# Tuning a nanobody against 6-carboxy-5,6,7,8-tetrahydropterin synthase

The nanobody covers a patch of bacterial 6-carboxy-5,6,7,8-tetrahydropterin synthase made of a short strand, neighbouring helices and a loop rich in acidic residues. All structures and binding effects described here are computed, not measured.

Target sequence: MYISTKRFTGYPCTHRQWRDEGHCRFVHGYSREFSFWFKAKTLDEKGWVMDFGGFKEFKTFLDDTFDHTFLANADDPELPLFEEMHKKGIVKLRVLESVGMEGTSKFLHQKMNEYLDKKTGGRVYCFRVETRENEKNSGLYEEDKSGFSAV

Starting nanobody: EVQLVESGGGVVQPGGSLRLSCAASGFTLSKYIMYWYRQAAGIERELIASITKSGSTSYVDSVKGRFTISRDNSENTMYLQMNSLRAEDTGLYYCARPEDPDIVIFDRGAYWGQGTLVTVSS

Predicted complex (target, then binder):
Amino acid sequence: MYISTKRFTGYPCTHRQWRDEGHCRFVHGYSREFSFWFKAKTLDEKGWVMDFGGFKEFKTFLDDTFDHTFLANADDPELPLFEEMHKKGIVKLRVLESVGMEGTSKFLHQKMNEYLDKKTGGRVYCFRVETRENEKNSGLYEEDKSGFSAV
Amino acid sequence: EVQLVESGGGVVQPGGSLRLSCAASGFTLSKYIMYWYRQAAGIERELIASITKSGSTSYVDSVKGRFTISRDNSENTMYLQMNSLRAEDTGLYYCARPEDPDIVIFDRGAYWGQGTLVTVSS
Repeated sequence: MYISTKRFTGYPCTHRQWRDEGHCRFVHGYSREFSFWFKAKTLDEKGWVMDFGGFKEFKTFLDDTFDHTFLANADDPELPLFEEMHKKGIVKLRVLESVGMEGTSKFLHQKMNEYLDKKTGGRVYCFRVETRENEKNSGLYEEDKSGFSAV
Repeated sequence: EVQLVESGGGVVQPGGSLRLSCAASGFTLSKYIMYWYRQAAGIERELIASITKSGSTSYVDSVKGRFTISRDNSENTMYLQMNSLRAEDTGLYYCARPEDPDIVIFDRGAYWGQGTLVTVSS
């Protein structure tokens, strides 16, 4: 089993944990970083798990979602206000099921594997994602999948 | 083909109730964050209720406590139960599905139904 990694950096975005009774209920921001761990049973013709130049479309998705955006929970009671702010050009709104580091890692795990299924026909699997909010803290999602077949 | 069909609108007296339906085809409704919007004459569409994939719900203040969003996954249908209706609730009601199942980007493609008209008058 071969393993490789890819890291994407420089995603300044804001969010809030609207259910938090402390300071995380306020809108605040980080320059988020995303790390991905890939595994494959076989290497490609160039001896790689995956050509890292092959993440161009995925980087475009990350840019669209996390670059200068405001991330709001899909159940945030203030969504009508945030949509108005978006229409007025005050925020670049993105609505997600989860906006915290751990939930973002699970979301990106799903999106990366959808991308890898298209790009590699199932030869490459992403088993771990890390979303780092700053130098001290991150959240991870990890799911190993035996029986995942490459054709 | 993705389709959304709203129904259940009509004329009702103040204080009355209506139940709107949003029948979905071409996709599995429970795999998407889903919305109800309304549009009164001369006003832009207003987001009024949402339901997440996990079933969490959110409401704009003007309808909170009176409207309930729900879904029936076996029927692939979303509902809006509207109680204690007021004249200001009059308008065209739309259900909406975002382009992506996991992220909503307002103003970037969504699937809408044709709307169902609710008129609250004495």

Numbering is sequential along each chain rather than by an antibody scheme. Every replacement is made in the binder and judged against the current lead, the best design so far.

## Trial 1: p.Thr52Asn

Q: What does p.Thr52Asn do to the strength of the complex?

A: Nothing notable is predicted, so the starting design stays. In CDR2, threonine touches target Ala74, Asp75 and Glu97. Asparagine adds a hydrogen bond to Glu97 but leaves the other two, perhaps an even trade.

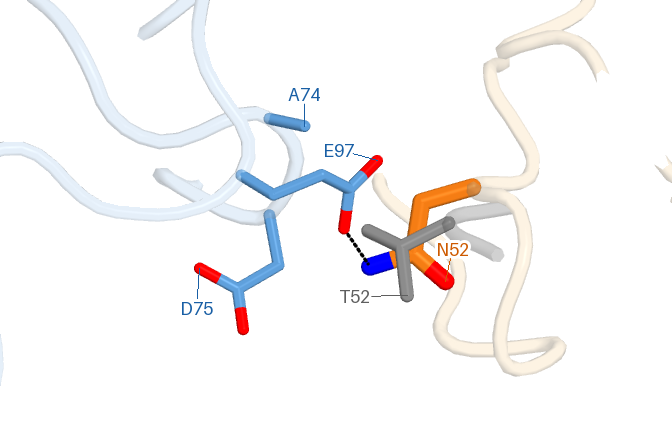
The p.Thr52Asn site, with the old side chain gray, the new one orange, and target Ala74, Asp75 and Glu97 blue. In every panel, a dashed line is a polar contact in that particular model; the text goes by what most predictions agree on, which may be fewer bonds.

## Trial 2: p.Thr52His

Q: What binding outcome is expected from p.Thr52His?

A: Likely a large improvement, making this the current lead. Histidine keeps threonine's contacts with target Ala74, Asp75 and Glu97 while hydrogen-bonding to Glu97, and binder Lys53 gains a salt bridge to that glutamate. The ring apparently supplies the polar bond without sacrificing packing.

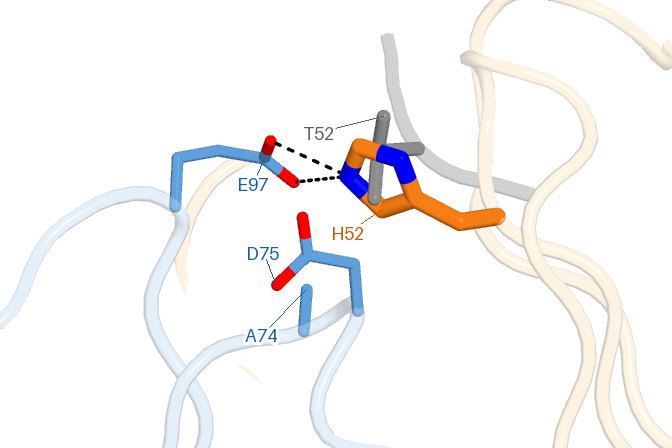
The p.Thr52His site beside target Ala74, Asp75 and Glu97.

## Trial 3: p.Lys53Glu, p.Ser58Leu, p.Phe106Asn

Q: Before I order it, does combining p.Lys53Glu, p.Ser58Leu and p.Phe106Asn hurt binding?

A: Yes, predicted binding suffers badly. In the current lead, Lys53 pairs with target Glu97, Ser58 rests on target Pro77 and Pro80, and Phe106 covers target Glu83, Leu93 and Val95. The variant cannot be placed reliably, so charge repulsion, crowding and lost aromatic packing are only possibilities.

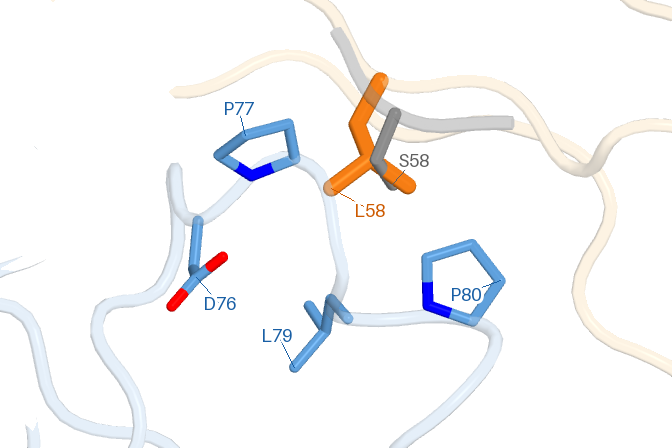
The p.Ser58Leu site near target Asp76, Pro77, Leu79 and Pro80.

## Trial 4: p.Ser58Val

Q: Does p.Ser58Val enhance binding?

A: No, it sharply reduces modelled binding. Valine keeps this CDR2 position against target Pro77 and Pro80 and reaches Asp75, but binder His52 loses its own contact with that aspartate. The branched side chain may disturb the histidine's fit.

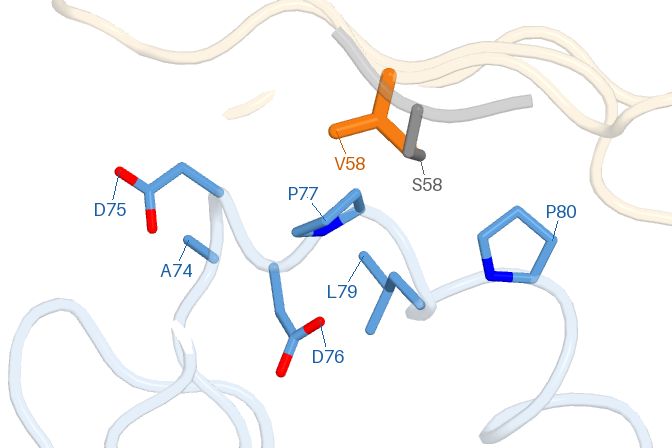
The p.Ser58Val site beside target Asp75, Pro77 and Pro80.

## Trial 5: p.Ile103Asp, p.Asp107Gly, p.Arg108Lys

Q: How does a variant with p.Ile103Asp, p.Asp107Gly and p.Arg108Lys compare with the current lead?

A: It is predicted to underperform by far. In the unchanged CDR3, Ile103 touches target Thr65 and Leu96, Asp107 hydrogen-bonds to target His86, and Arg108 pairs with target Asp64. Putting a charge against leucine could be costly, but no trustworthy structure emerges and the effects cannot be separated.

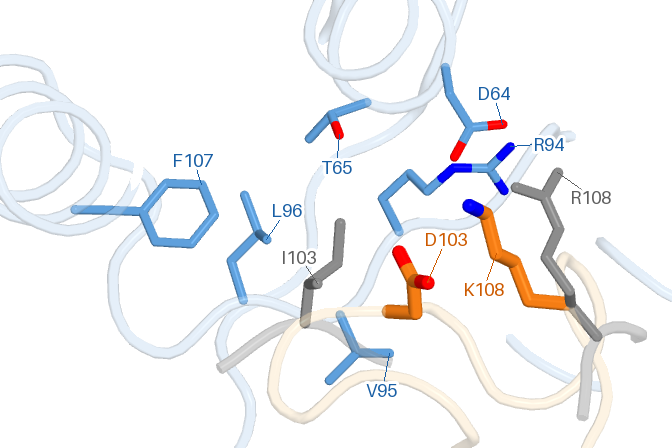
The p.Ile103Asp and p.Arg108Lys sites with target Asp64, Thr65, Arg94 and Leu96.

## Trial 6: p.Asp102Leu

Q: I only have budget for variants that improve binding. Does p.Asp102Leu qualify?

A: It does; computed binding goes up, and this becomes the current lead. The CDR3 aspartate hydrogen-bonds to target Gln110 and forms a salt bridge with target Lys111, but lies near the target's negative Glu114. Leucine gives up those bonds and lies against target Phe107, Gln110 and Lys111. Nonpolar packing and relief from repulsion plausibly outweigh the loss.

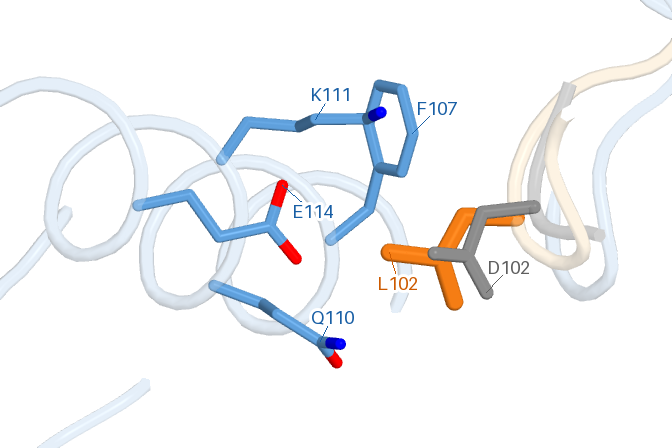
The p.Asp102Leu site among target Phe107, Gln110, Lys111 and Glu114.

## Trial 7: p.Ala110Gly

Q: What does p.Ala110Gly do to the strength of the complex?

A: It strengthens the modelled complex and joins the current lead. Neither residue at this CDR3 position touches the target consistently, so contacts do not explain the gain.

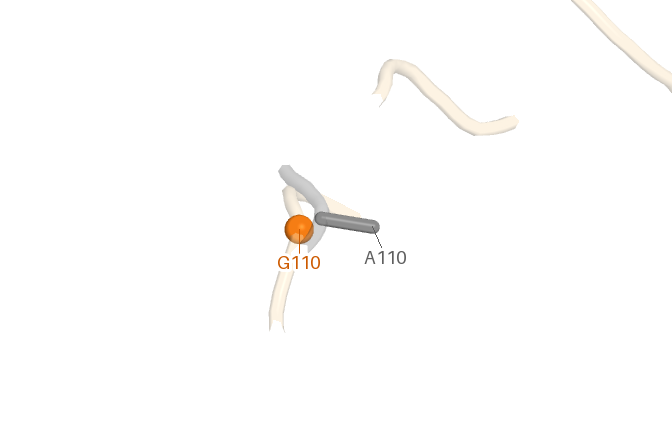
The p.Ala110Gly site, with no target residue near enough to draw.

## Trial 8: p.Lys53Arg

Q: What is expected of p.Lys53Arg relative to the current lead?

A: Binding is predicted to be severely impaired. Arginine retains the salt bridge to target Glu97 and also presses against it, while binder Ser58 slips off target Pro80. These small shifts do not readily explain so large a drop.

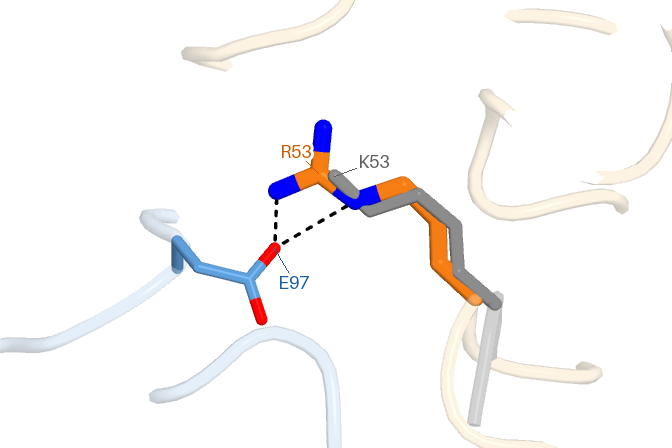
The p.Lys53Arg site facing target Glu97.

## Trial 9: p.Ile103Leu

Q: Before p.Ile103Leu goes on the order sheet, does it hurt binding?

A: No, the prediction is essentially neutral, and the current lead stands. Both isomers nestle against target Thr65, Arg94, Leu96 and Phe107, suggesting that either shape fits, although binder Leu102 loses touch with target Lys111.

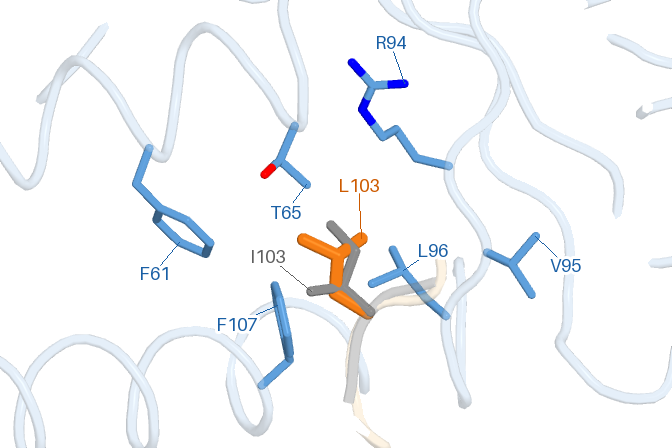
The p.Ile103Leu site among target Thr65, Arg94, Leu96 and Phe107.

## Trial 10: p.Ser58Arg, p.Leu102Val, p.Ile103Pro

Q: Do p.Ser58Arg, p.Leu102Val and p.Ile103Pro together enhance binding?

A: No, they greatly reduce predicted binding, and the variant's placement is uncertain. Arginine might crowd the target prolines that serine touches, while valine and proline might loosen the packing around target Phe107. No single replacement can be blamed.

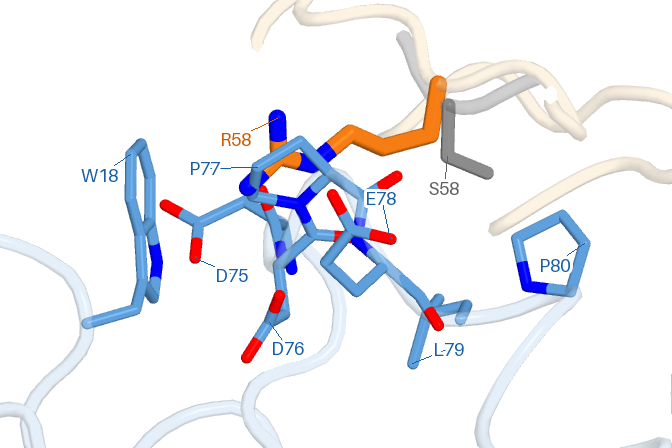
The p.Ser58Arg site, laid onto the earlier design's pose, near target Asp75, Pro77 and Pro80.

## Trial 11: p.Ile105Trp

Q: How does p.Ile105Trp fare against the current lead?

A: It is expected to underperform. Like the CDR3 isoleucine, tryptophan leans on target Arg94, and it also reaches target Phe61. Binder Asp107, however, trades its hydrogen bond with target His86 for a salt bridge to target Arg94, possibly a poor exchange.

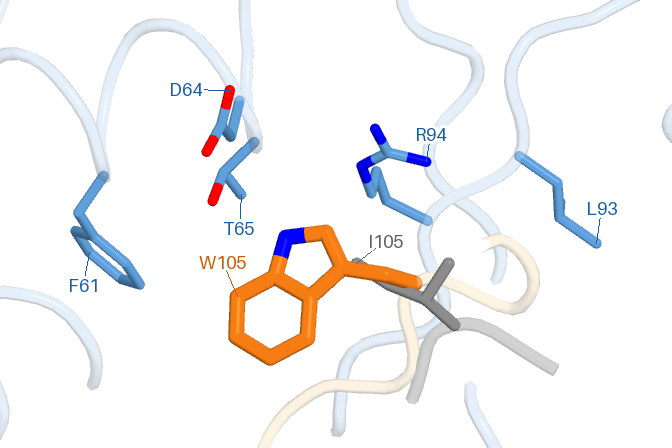
The p.Ile105Trp site beside target Phe61 and Arg94.

## Trial 12: p.Ile33Tyr, p.Ser58Ile, p.Val104Glu

Q: On a budget reserved for improvements, does the set p.Ile33Tyr, p.Ser58Ile and p.Val104Glu qualify?

A: It doesn't; computed binding falls steeply. In CDR1, Tyr33 keeps the contact with target Ala74 and adds a hydrogen bond to the backbone of target Glu97. Binder Ile58 gains target Asp75 and Leu79, while binder His52 loses that aspartate. Binder Glu104 preserves the backbone bond to target Val95 but sets a charge beside a nonpolar residue. Crowding or that charge could contribute.

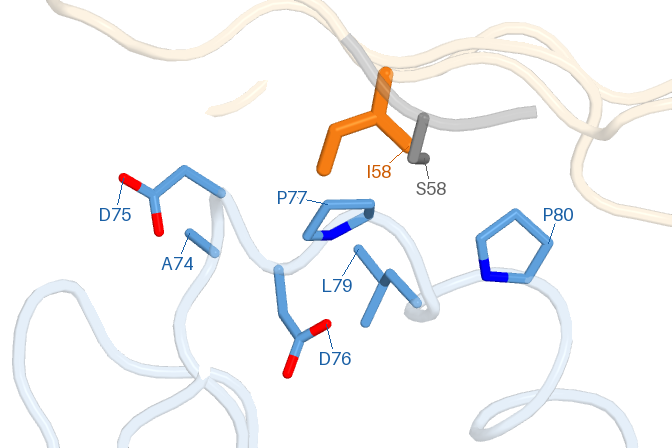
The p.Ser58Ile site against target Asp75, Pro77, Leu79 and Pro80.

## Trial 13: p.Ser58Val

Q: What does p.Ser58Val do to the complex now that the binder carries Leu102 and Gly110?

A: It again weakens the predicted complex greatly. Valine adds target Asp75 to serine's contacts, and binder His52 again loses it. New hydrogen bonds from binder Tyr37 and the binder's Leu47 backbone to target Glu83 apparently cannot compensate.

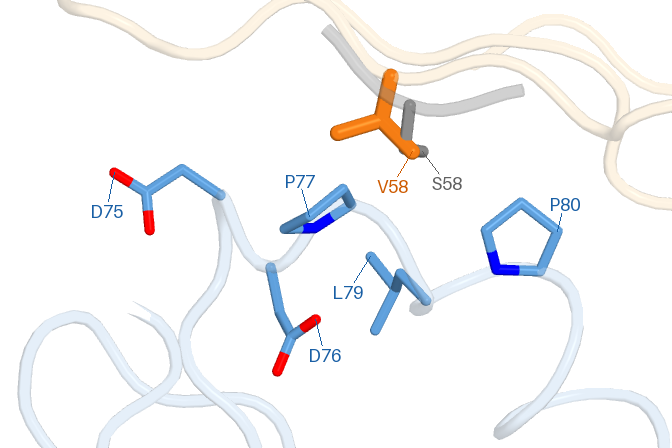
The p.Ser58Val site near target Asp75, Pro77 and Pro80.

## Trial 14: p.Asp100Thr

Q: What binding outcome should we expect from p.Asp100Thr?

A: A large impairment is predicted. The CDR3 aspartate forms a salt bridge with target Lys111, whereas threonine finds no lasting partner, and binder Leu102 also parts from that lysine. The charge probably anchors this stretch of the loop.

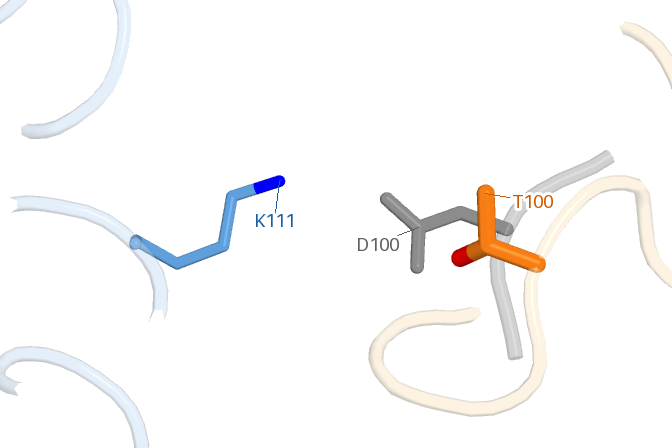
The p.Asp100Thr site opposite target Lys111.

## Trial 15: p.Ser58His

Q: Before I order p.Ser58His, does it hurt binding?

A: Yes, modelled binding suffers heavily. Histidine hydrogen-bonds to the backbone of target Asp75, but both it and binder Leu47 lose target Pro80. Binder Phe106 also shifts from target Leu93 to His86 and Lys87, suggesting that the added bulk unsettles the wider interface.

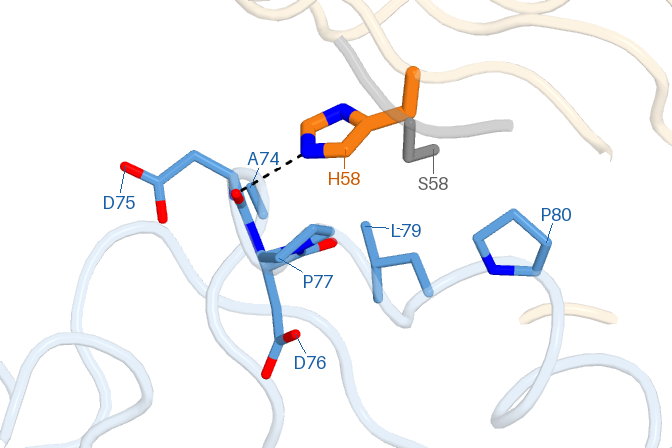
The p.Ser58His site beside target Asp75, Pro77 and Pro80.

## Trial 16: p.Ile105Gln

Q: Does p.Ile105Gln enhance binding?

A: No, it reduces computed binding. Glutamine stays against target Arg94 and adds a hydrogen bond to target Asp64, but binder Asp107 loses its bond to target His86, which may matter more.

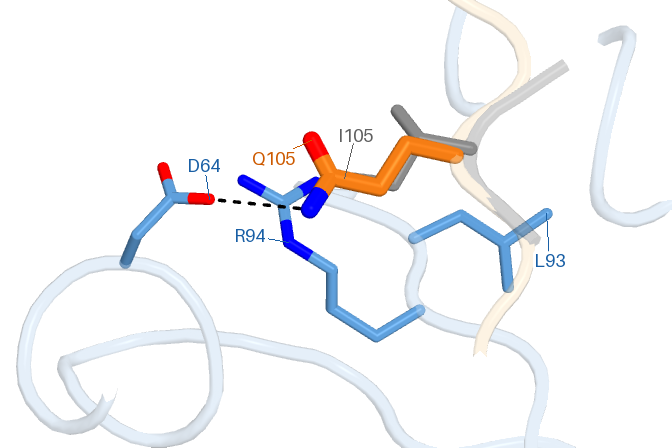
The p.Ile105Gln site with target Asp64, Leu93 and Arg94.

## Trial 17: p.Ile105Arg

Q: How does p.Ile105Arg compare with the current lead?

A: It is predicted to underperform. Arginine keeps the contact with target Arg94 and adds a salt bridge to target Asp64, while binder Asp107 pairs with target Arg94. As with tryptophan and glutamine, the hydrogen bond to target His86 disappears, a plausible shared cause.

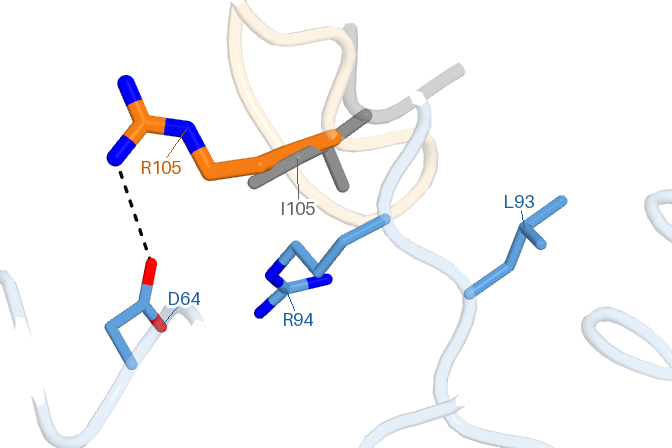
The p.Ile105Arg site with target Asp64, Leu93 and Arg94.

## Trial 18: p.Ile33Leu, p.Lys53Arg, p.Ile103Leu

Q: If I only pay for improvements, does the set p.Ile33Leu, p.Lys53Arg and p.Ile103Leu qualify?

A: It does; predicted binding rises, and all three enter the current lead. Where binder Ile33 rests on target Ala74, leucine only grazes Ala74, Leu79 and Val95. Binder Arg53 and Leu103 keep their predecessors' contacts. Alone, Arg53 fares far worse and Leu103 is neutral, so context seems to matter. Leu33 is never tried alone, and the contacts leave the gain unexplained.

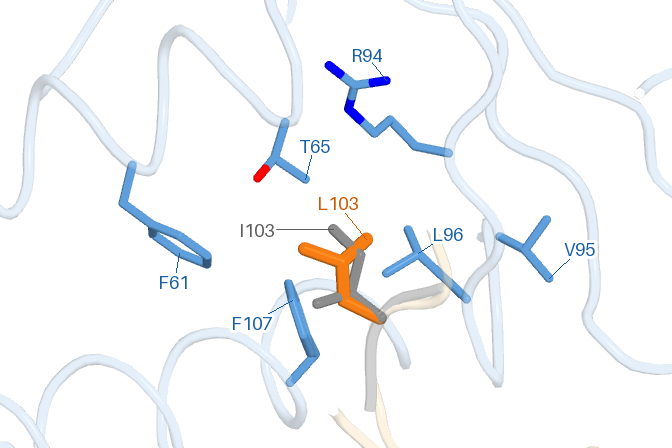
The p.Ile103Leu site against target Thr65, Arg94, Leu96 and Phe107.

## What the target wants from a binder

The best design carries p.Ile33Leu, p.Thr52His, p.Lys53Arg, p.Asp102Leu, p.Ile103Leu and p.Ala110Gly. Its interface is confidently modelled, and it is predicted to bind far better than the start.

Final sequence: EVQLVESGGGVVQPGGSLRLSCAASGFTLSKYLMYWYRQAAGIERELIASIHRSGSTSYVDSVKGRFTISRDNSENTMYLQMNSLRAEDTGLYYCARPEDPLLVIFDRGGYWGQGTLVTVSS

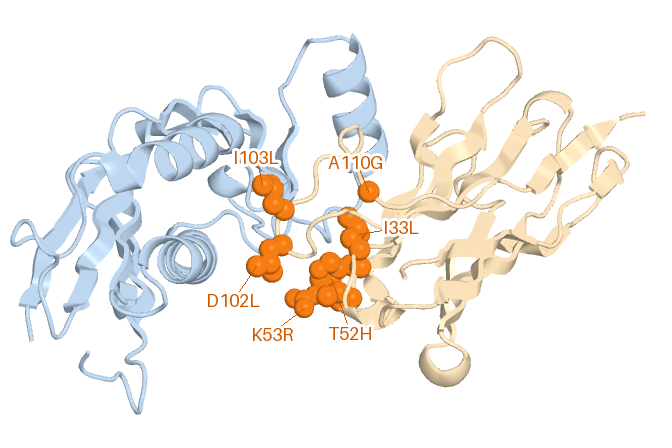
The final complex, with the target pale blue, the binder pale orange and the changed side chains as orange spheres.

In CDR2, the predictions favor His52, which combines packing with a hydrogen bond to target Glu97, and a small Ser58 against target Pro77 and Pro80. A positive residue at binder position 53 pairs with target Glu97, though arginine is favored only alongside Leu33 and Leu103.

In CDR3, they favor a negative Asp100 facing target Lys111, leucine at 102, leucine or isoleucine at 103, isoleucine at 105 and glycine at 110. Binder Val104 bonds to the target strand's backbone, Phe106 covers its nonpolar side chains, and Asp107 and Arg108 engage target His86 and Asp64, although none of these four is tested alone.

The predictions argue against enlarging binder position 58, neutralizing position 100, or adding contacts at position 105 at the expense of the hydrogen bond to target His86.